Client: My target is a FAS1 domain-containing protein from Pigmentiphaga: MRITHIPGVAAMVLALGLMSSMPAMSRNIVDTAATAGMFSSWLNAVREAGMEQALKSQGPYTVFAPSDEAFAKLPAAQRDALKDKETLVRVVKLHMAAGKILLKDAKEGTRIETEAGKTLTVHRKDRSLRLNEAEVLEPDVEVDNGVINVLDMVLFP

The starting minibinder is: SVEEEIRRILREGGGDREAVEAAYRLYQTLSLIERADVYDRLRPAEDEDEDARRRREAFLEYVRSR

Computed backbone of the complex, before any changes:
């Protein structure tokens, strides 16, 4: 009897190699934000900007996620500006930074470089924590591929 | 605890819309990290009976649609 192929061995070797090179992503930025039920506007913007997969499966990233209440505070002119795709992408990237950045470790005046190529300045006053004009409502929520910080307003360039 | 009350509402309400909405109002009082933890603890277990699974899945789907 001739045995021409033993595909099971080759498949097992490939599967083991793939498993060792892939991190387990049980709790990521996108899914964690979705479970909160308060970031639907931000998650829609992330999706439309084409950044959903990056925030779901890549990183590490630090994000500054405005709540739906923060989006509701946008002036009409700024809400209208987000209908332009180029502006939307820039604004979404302004809420993202590469790497794990913990605001508890950031001093007054620390500048955080964003994916938009602009910086956000950390302000600490009377136990208040702000990024530019935005108050951080809940800082340093660590997930498998990064950090989520909740903002009370949308950052605009 | 808020989680215990959410579980009670979902158990007693049979997964209908009024129960789901009442549980969601309690859920909204939680912080981001608390919501993520409760969400994960509410996921159906493999050996959970079908009625319990259905009730919790209805709530979790409601949360995801917000």

Where do they meet?

Consultant: Binder L32 sits against target F39, V141, I148 and V150, while binder Y24, Y27 and R35 hydrogen-bond to the target backbone from T35 to G37. Binder D37 and D40 form salt bridges with target R27. All structures and effects here are computed predictions, with nothing measured experimentally.

Client: What do binder substitutions L32S and V63Y do?

Consultant: Predicted affinity decreases sharply. No reliable complex emerges. Serine probably cannot cover the target's hydrophobic patch as leucine does from helix 3, though replacing helix 4's V63, which touches target T35, may also matter.

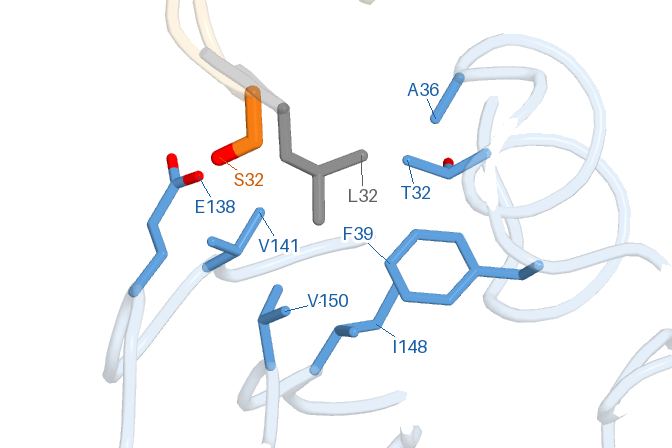
L32S near target F39, V141, I148 and V150, with the old side chain gray, the new orange and target residues blue. In every panel, a dashed line is a polar contact in that particular model; the discussion ignores those that don't recur across predictions.

Client: And I33K with E57L?

Consultant: Predicted binding is greatly improved, making this the running best. In helix 3, lysine keeps isoleucine's backbone hydrogen bond to target E138 and its contact with V141, while binder R43 now reaches target M25. Position 57 has no lasting target contact either way. Lysine may suit the nearby acidic E138, but neither substitution can be credited alone.

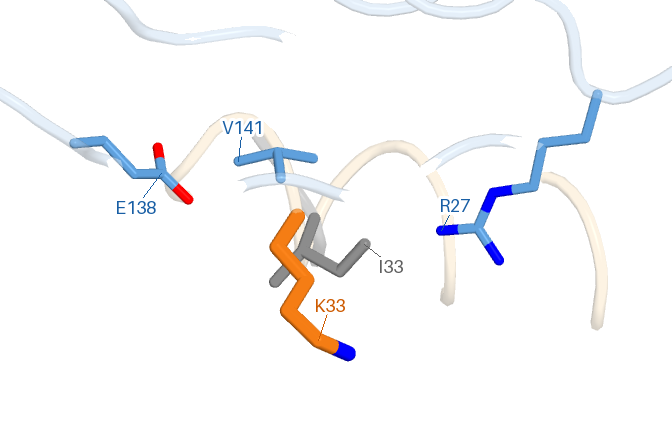
I33K with target R27, E138 and V141.

Client: What about R35E and D37R?

Consultant: Predicted affinity is much lower, and the binder's placement becomes uncertain. Both charges are reversed in helix 3, plausibly disrupting R35's bond to the target A36 backbone and turning D37's attraction to target R27 into repulsion.

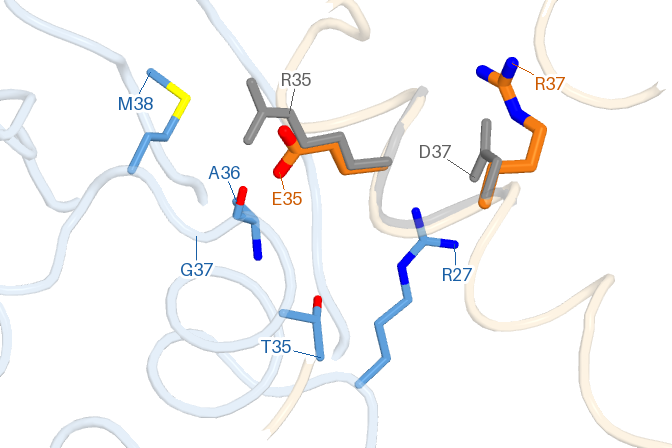
R35E and D37R near target R27, A36 and M38.

Client: How does Y27W with D37S fare?

Consultant: Predicted binding is strongly reduced. Helix 2's tyrosine bonds to the target T35 backbone, whereas tryptophan only grazes T35 and A36. Serine also gives up the salt bridge to target R27, so either loss could contribute.

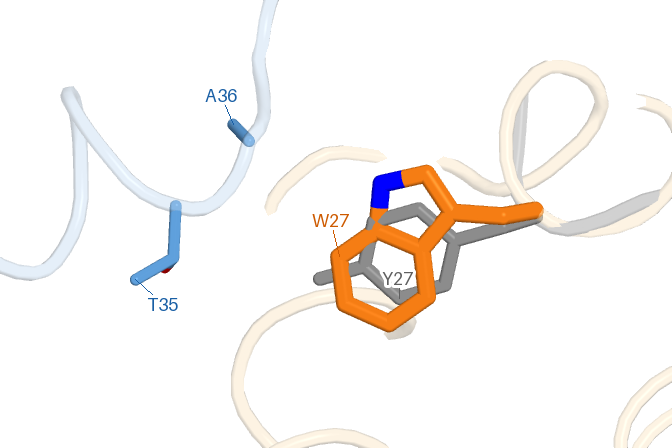
Y27W beside target T35 and A36.

Client: And Y27I with R43I?

Consultant: Predicted affinity decreases steeply, leaving no trustworthy pose. Isoleucine lacks the hydroxyl for bonding to target T35, and at position 43 it may be too short to reach target M25.

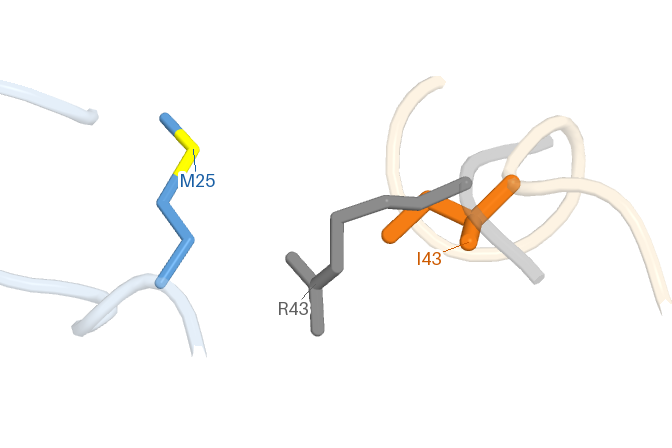
R43I beside target M25.

Client: What happens with K33F, R35Y and V63T?

Consultant: This variant has far lower predicted affinity and no dependable placement. The original residues touch target V141, A36 and T35, respectively. Rigid rings may fit poorly where flexible, positive side chains sit, but the effects cannot be separated.

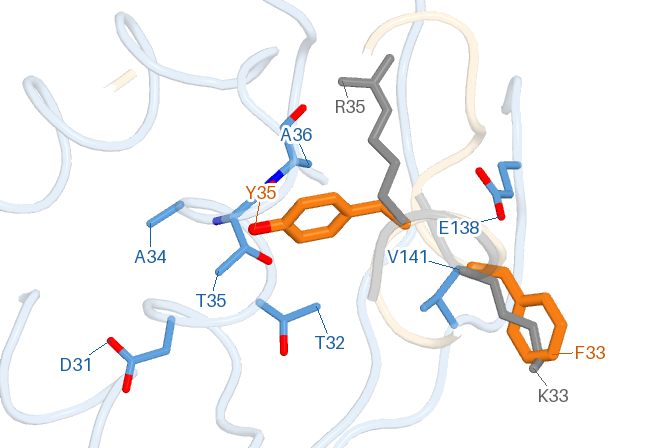
R35Y and K33F near target A36, E138 and V141.

Client: What about L32A and D40N?

Consultant: Predicted binding is greatly reduced, with the complex unresolved. Alanine probably leaves the patch around target F39 underfilled, while asparagine removes a charge that pairs with target R27.

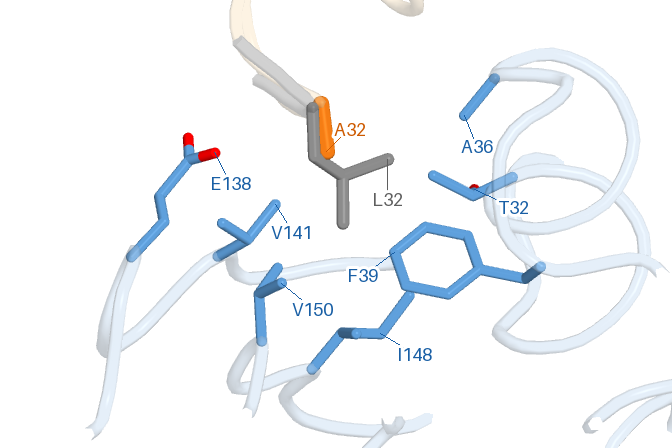
L32A with target F39, V141, I148 and V150.

Client: And S31T, D40E and R64L?

Consultant: Predicted affinity increases, and all three join the running best. Loop residue 31 trades a hydrogen bond to target E138 for packing, and position 40 loses its salt bridge to target R27. In helix 4, L64 meets target A34, where arginine has no stable contact. The added packing may outweigh the lost polar interactions.

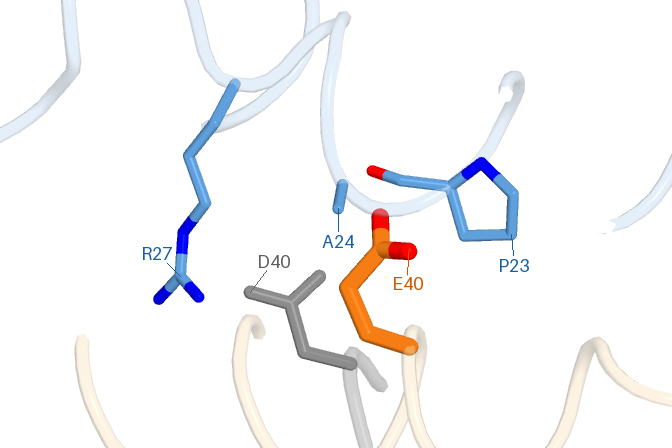
D40E near target P23, A24 and R27.

Client: How about Y24G, D37E and E40A?

Consultant: Predicted affinity is far lower. The bond to target G37 and the salt bridge to target R27 disappear, with A40 only brushing R27. The binder shifts, bringing Y39 onto target M25 but losing the contacts of V63, L64 and R66. Glycine may also loosen helix 2.

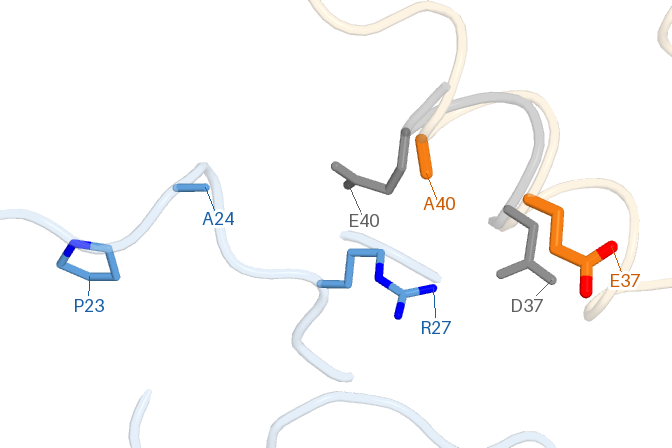
E40A and D37E near target P23, A24 and R27.

Client: What do G15D and Y24F give?

Consultant: Predicted binding is improved, so this becomes the running best. Phenylalanine loses tyrosine's bond to target G37 and merely grazes it, while loop position 15 stays out of steady contact. These contacts do not explain the gain.

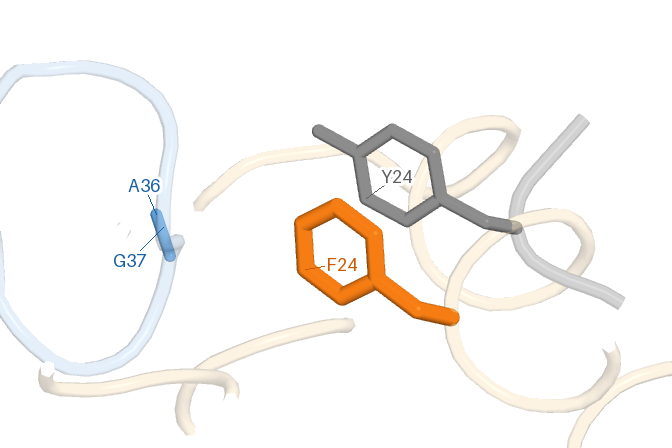
Y24F beside target A36 and G37.

Client: And F24Y, L32E and R35K?

Consultant: Predicted affinity decreases greatly, and no pose is convincing. Position 24 just regains its earlier tyrosine, so suspicion falls on putting a charge against the target's hydrophobic patch, or on losing arginine's bond to target A36.

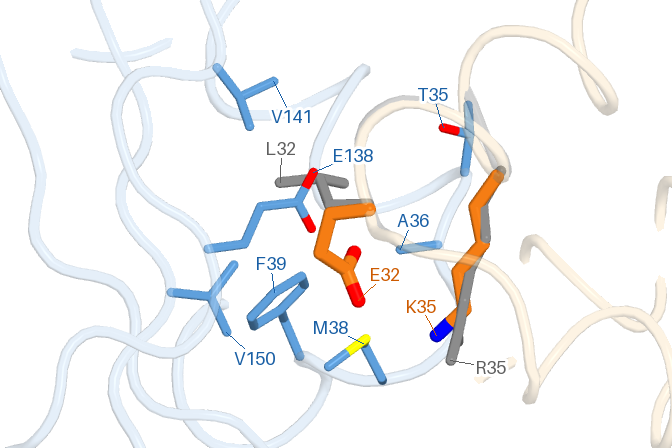
L32E and R35K near target A36, F39 and V141.

Client: What about Y27L, A36S and V63L?

Consultant: Predicted binding is much reduced, without a reliable arrangement to inspect. All three original binder residues lie against target T35, helix 3's A36 only lightly. Losing Y27's hydrogen bond is one plausible cause.

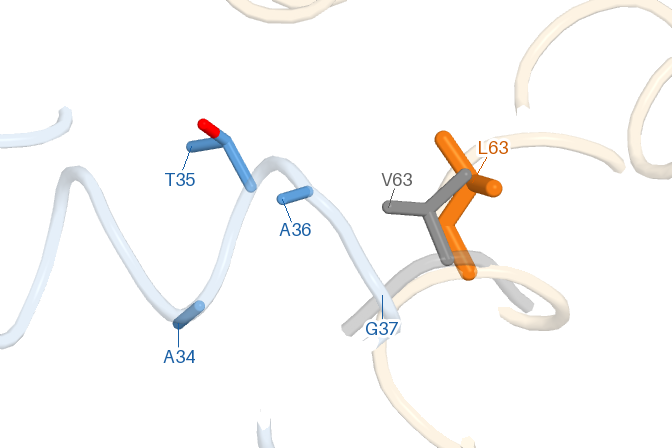
V63L near target A34, T35 and G37.

Client: How does L32I with E40L compare?

Consultant: Predicted binding is essentially unchanged, and the running best stays. Isoleucine keeps target F39, V141 and the backbone bond to E138, but packs toward A36 and M38 instead of I148 and V150. L40 gains target M25 and R27, while binder T31 loses its bond to E138. Such gains and losses may cancel.

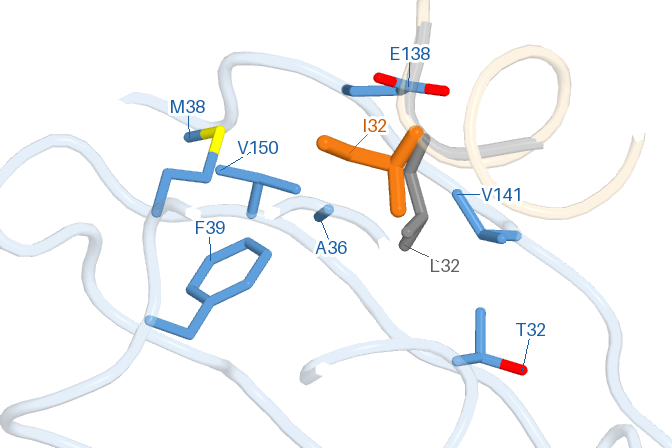
L32I among target A36, M38, F39 and V141.

Client: And F24R with L32N?

Consultant: Predicted affinity is much lower, and the docking is uncertain. F24 has little contact to lose. Asparagine is near leucine in size but polar, which probably suits the patch around target F39 poorly.

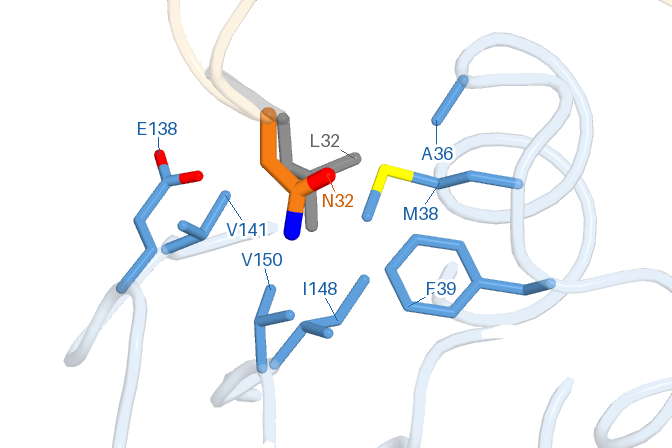
L32N near target F39, V141, I148 and V150.

Client: What of Y27N, R35A and E40W?

Consultant: Predicted binding is severely reduced, with no clear pose. E40 has no regular target partner, but shortening Y27 and R35 probably removes their bonds to the backbone of target T35 and A36.

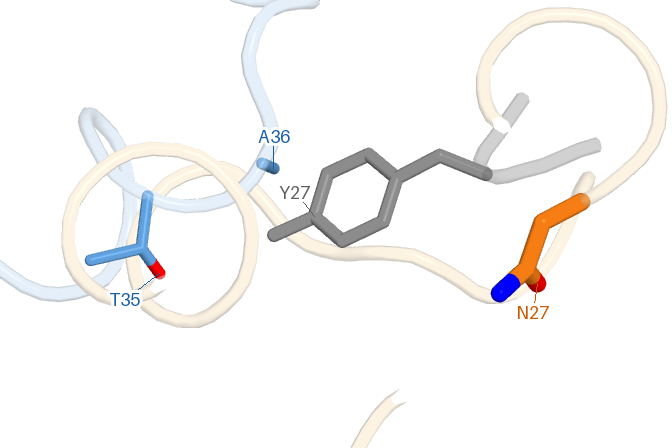
Y27N beside target T35 and A36.

Client: And Y27L, T31N and L60Y?

Consultant: Predicted affinity decreases sharply. L27 only skims target T35 and A36, and N31 touches target E138, both without the former hydrogen bonds. Position 60 in helix 4 stays unengaged, while the binder shifts and its R66 leaves target G37.

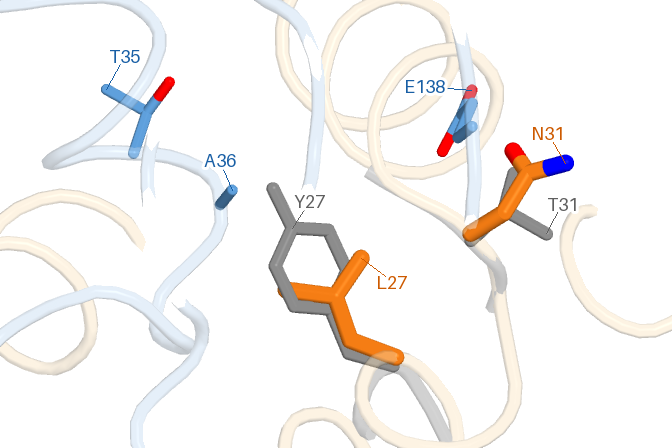
Y27L and T31N with target T35, A36 and E138.

Client: What do K33R and L60V do?

Consultant: Predicted affinity is lower. Arginine keeps lysine's contacts and adds a bond to the target D140 backbone, and binder E40 pairs with target R27. Those additions do not explain the decline; V60, still off the target, might affect the binder's own packing.

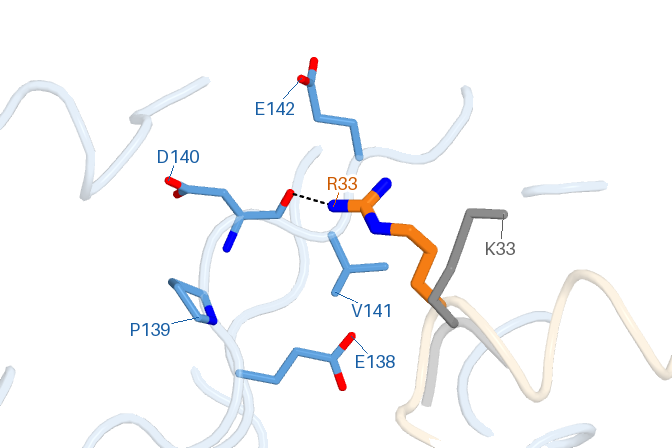
K33R near target E138, D140 and V141.

Client: How about T31H and A45Y?

Consultant: Predicted binding is reduced. Histidine still bonds to target E138, and loop position 45 remains uninvolved. Binder Y39 and E40 gain bonds to the target backbone, but L32 loses target I148 and K33 loses its backbone bond to E138. The larger ring may unsettle its neighbours.

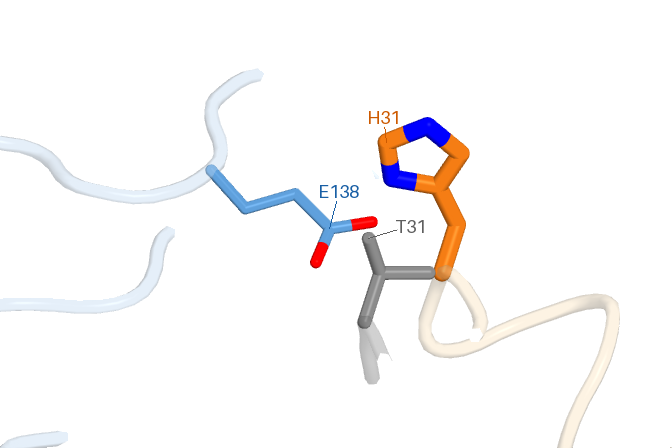
T31H beside target E138.

Client: And L32Y with Y39F?

Consultant: Predicted affinity is far lower, with no credible placement. Tyrosine may be too bulky or polar for leucine's seat, although changing helix 3's Y39, which rests on target T35, could contribute.

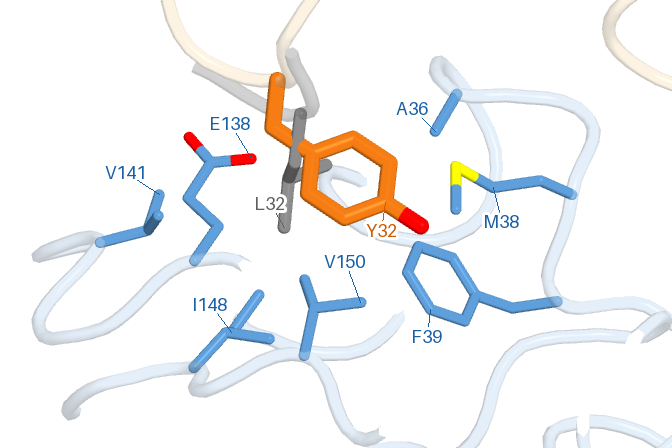
L32Y near target F39, V141, I148 and V150.

Client: Which design is best overall?

Consultant: The one carrying G15D, Y24F, S31T, I33K, D40E, E57L and R64L, with a confidently modelled interface and much higher predicted affinity than the start: SVEEEIRRILREGGDDREAVEAAFRLYQTLTLKERADVYERLRPAEDEDEDARRRRLAFLEYVLSR

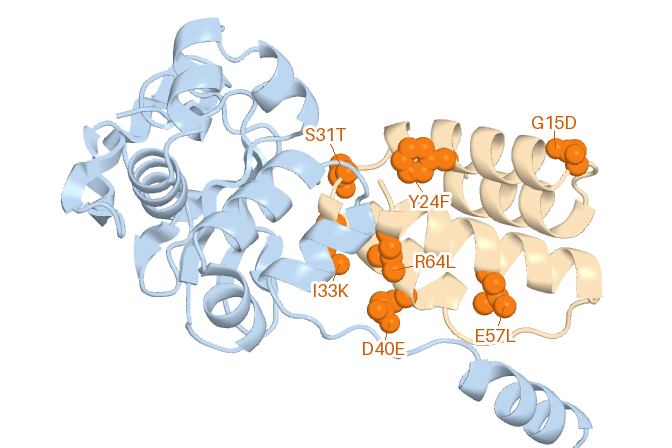
The final complex, target pale blue and binder pale orange, with side chains that differ from the start as orange spheres.

Client: What does this target want from a binder?

Consultant: The predictions favor a branched hydrophobic side chain at binder position 32, leucine or possibly isoleucine, against target F39 and V141. They also favor binder Y27 and R35, bonding to the backbone of target T35 and A36, and binder T31 and K33 beside target E138. Binder Y39, V63 and L64 add nonpolar packing around target A34 and T35. The binder's hydroxyl at 24 and salt bridge at 40 appear dispensable.

Avoid small, polar, charged or aromatic residues at 32, and replacements for Y27 or R35. Every variant combines substitutions, so these preferences remain inferences, and extra contacts alone do not ensure higher predicted affinity.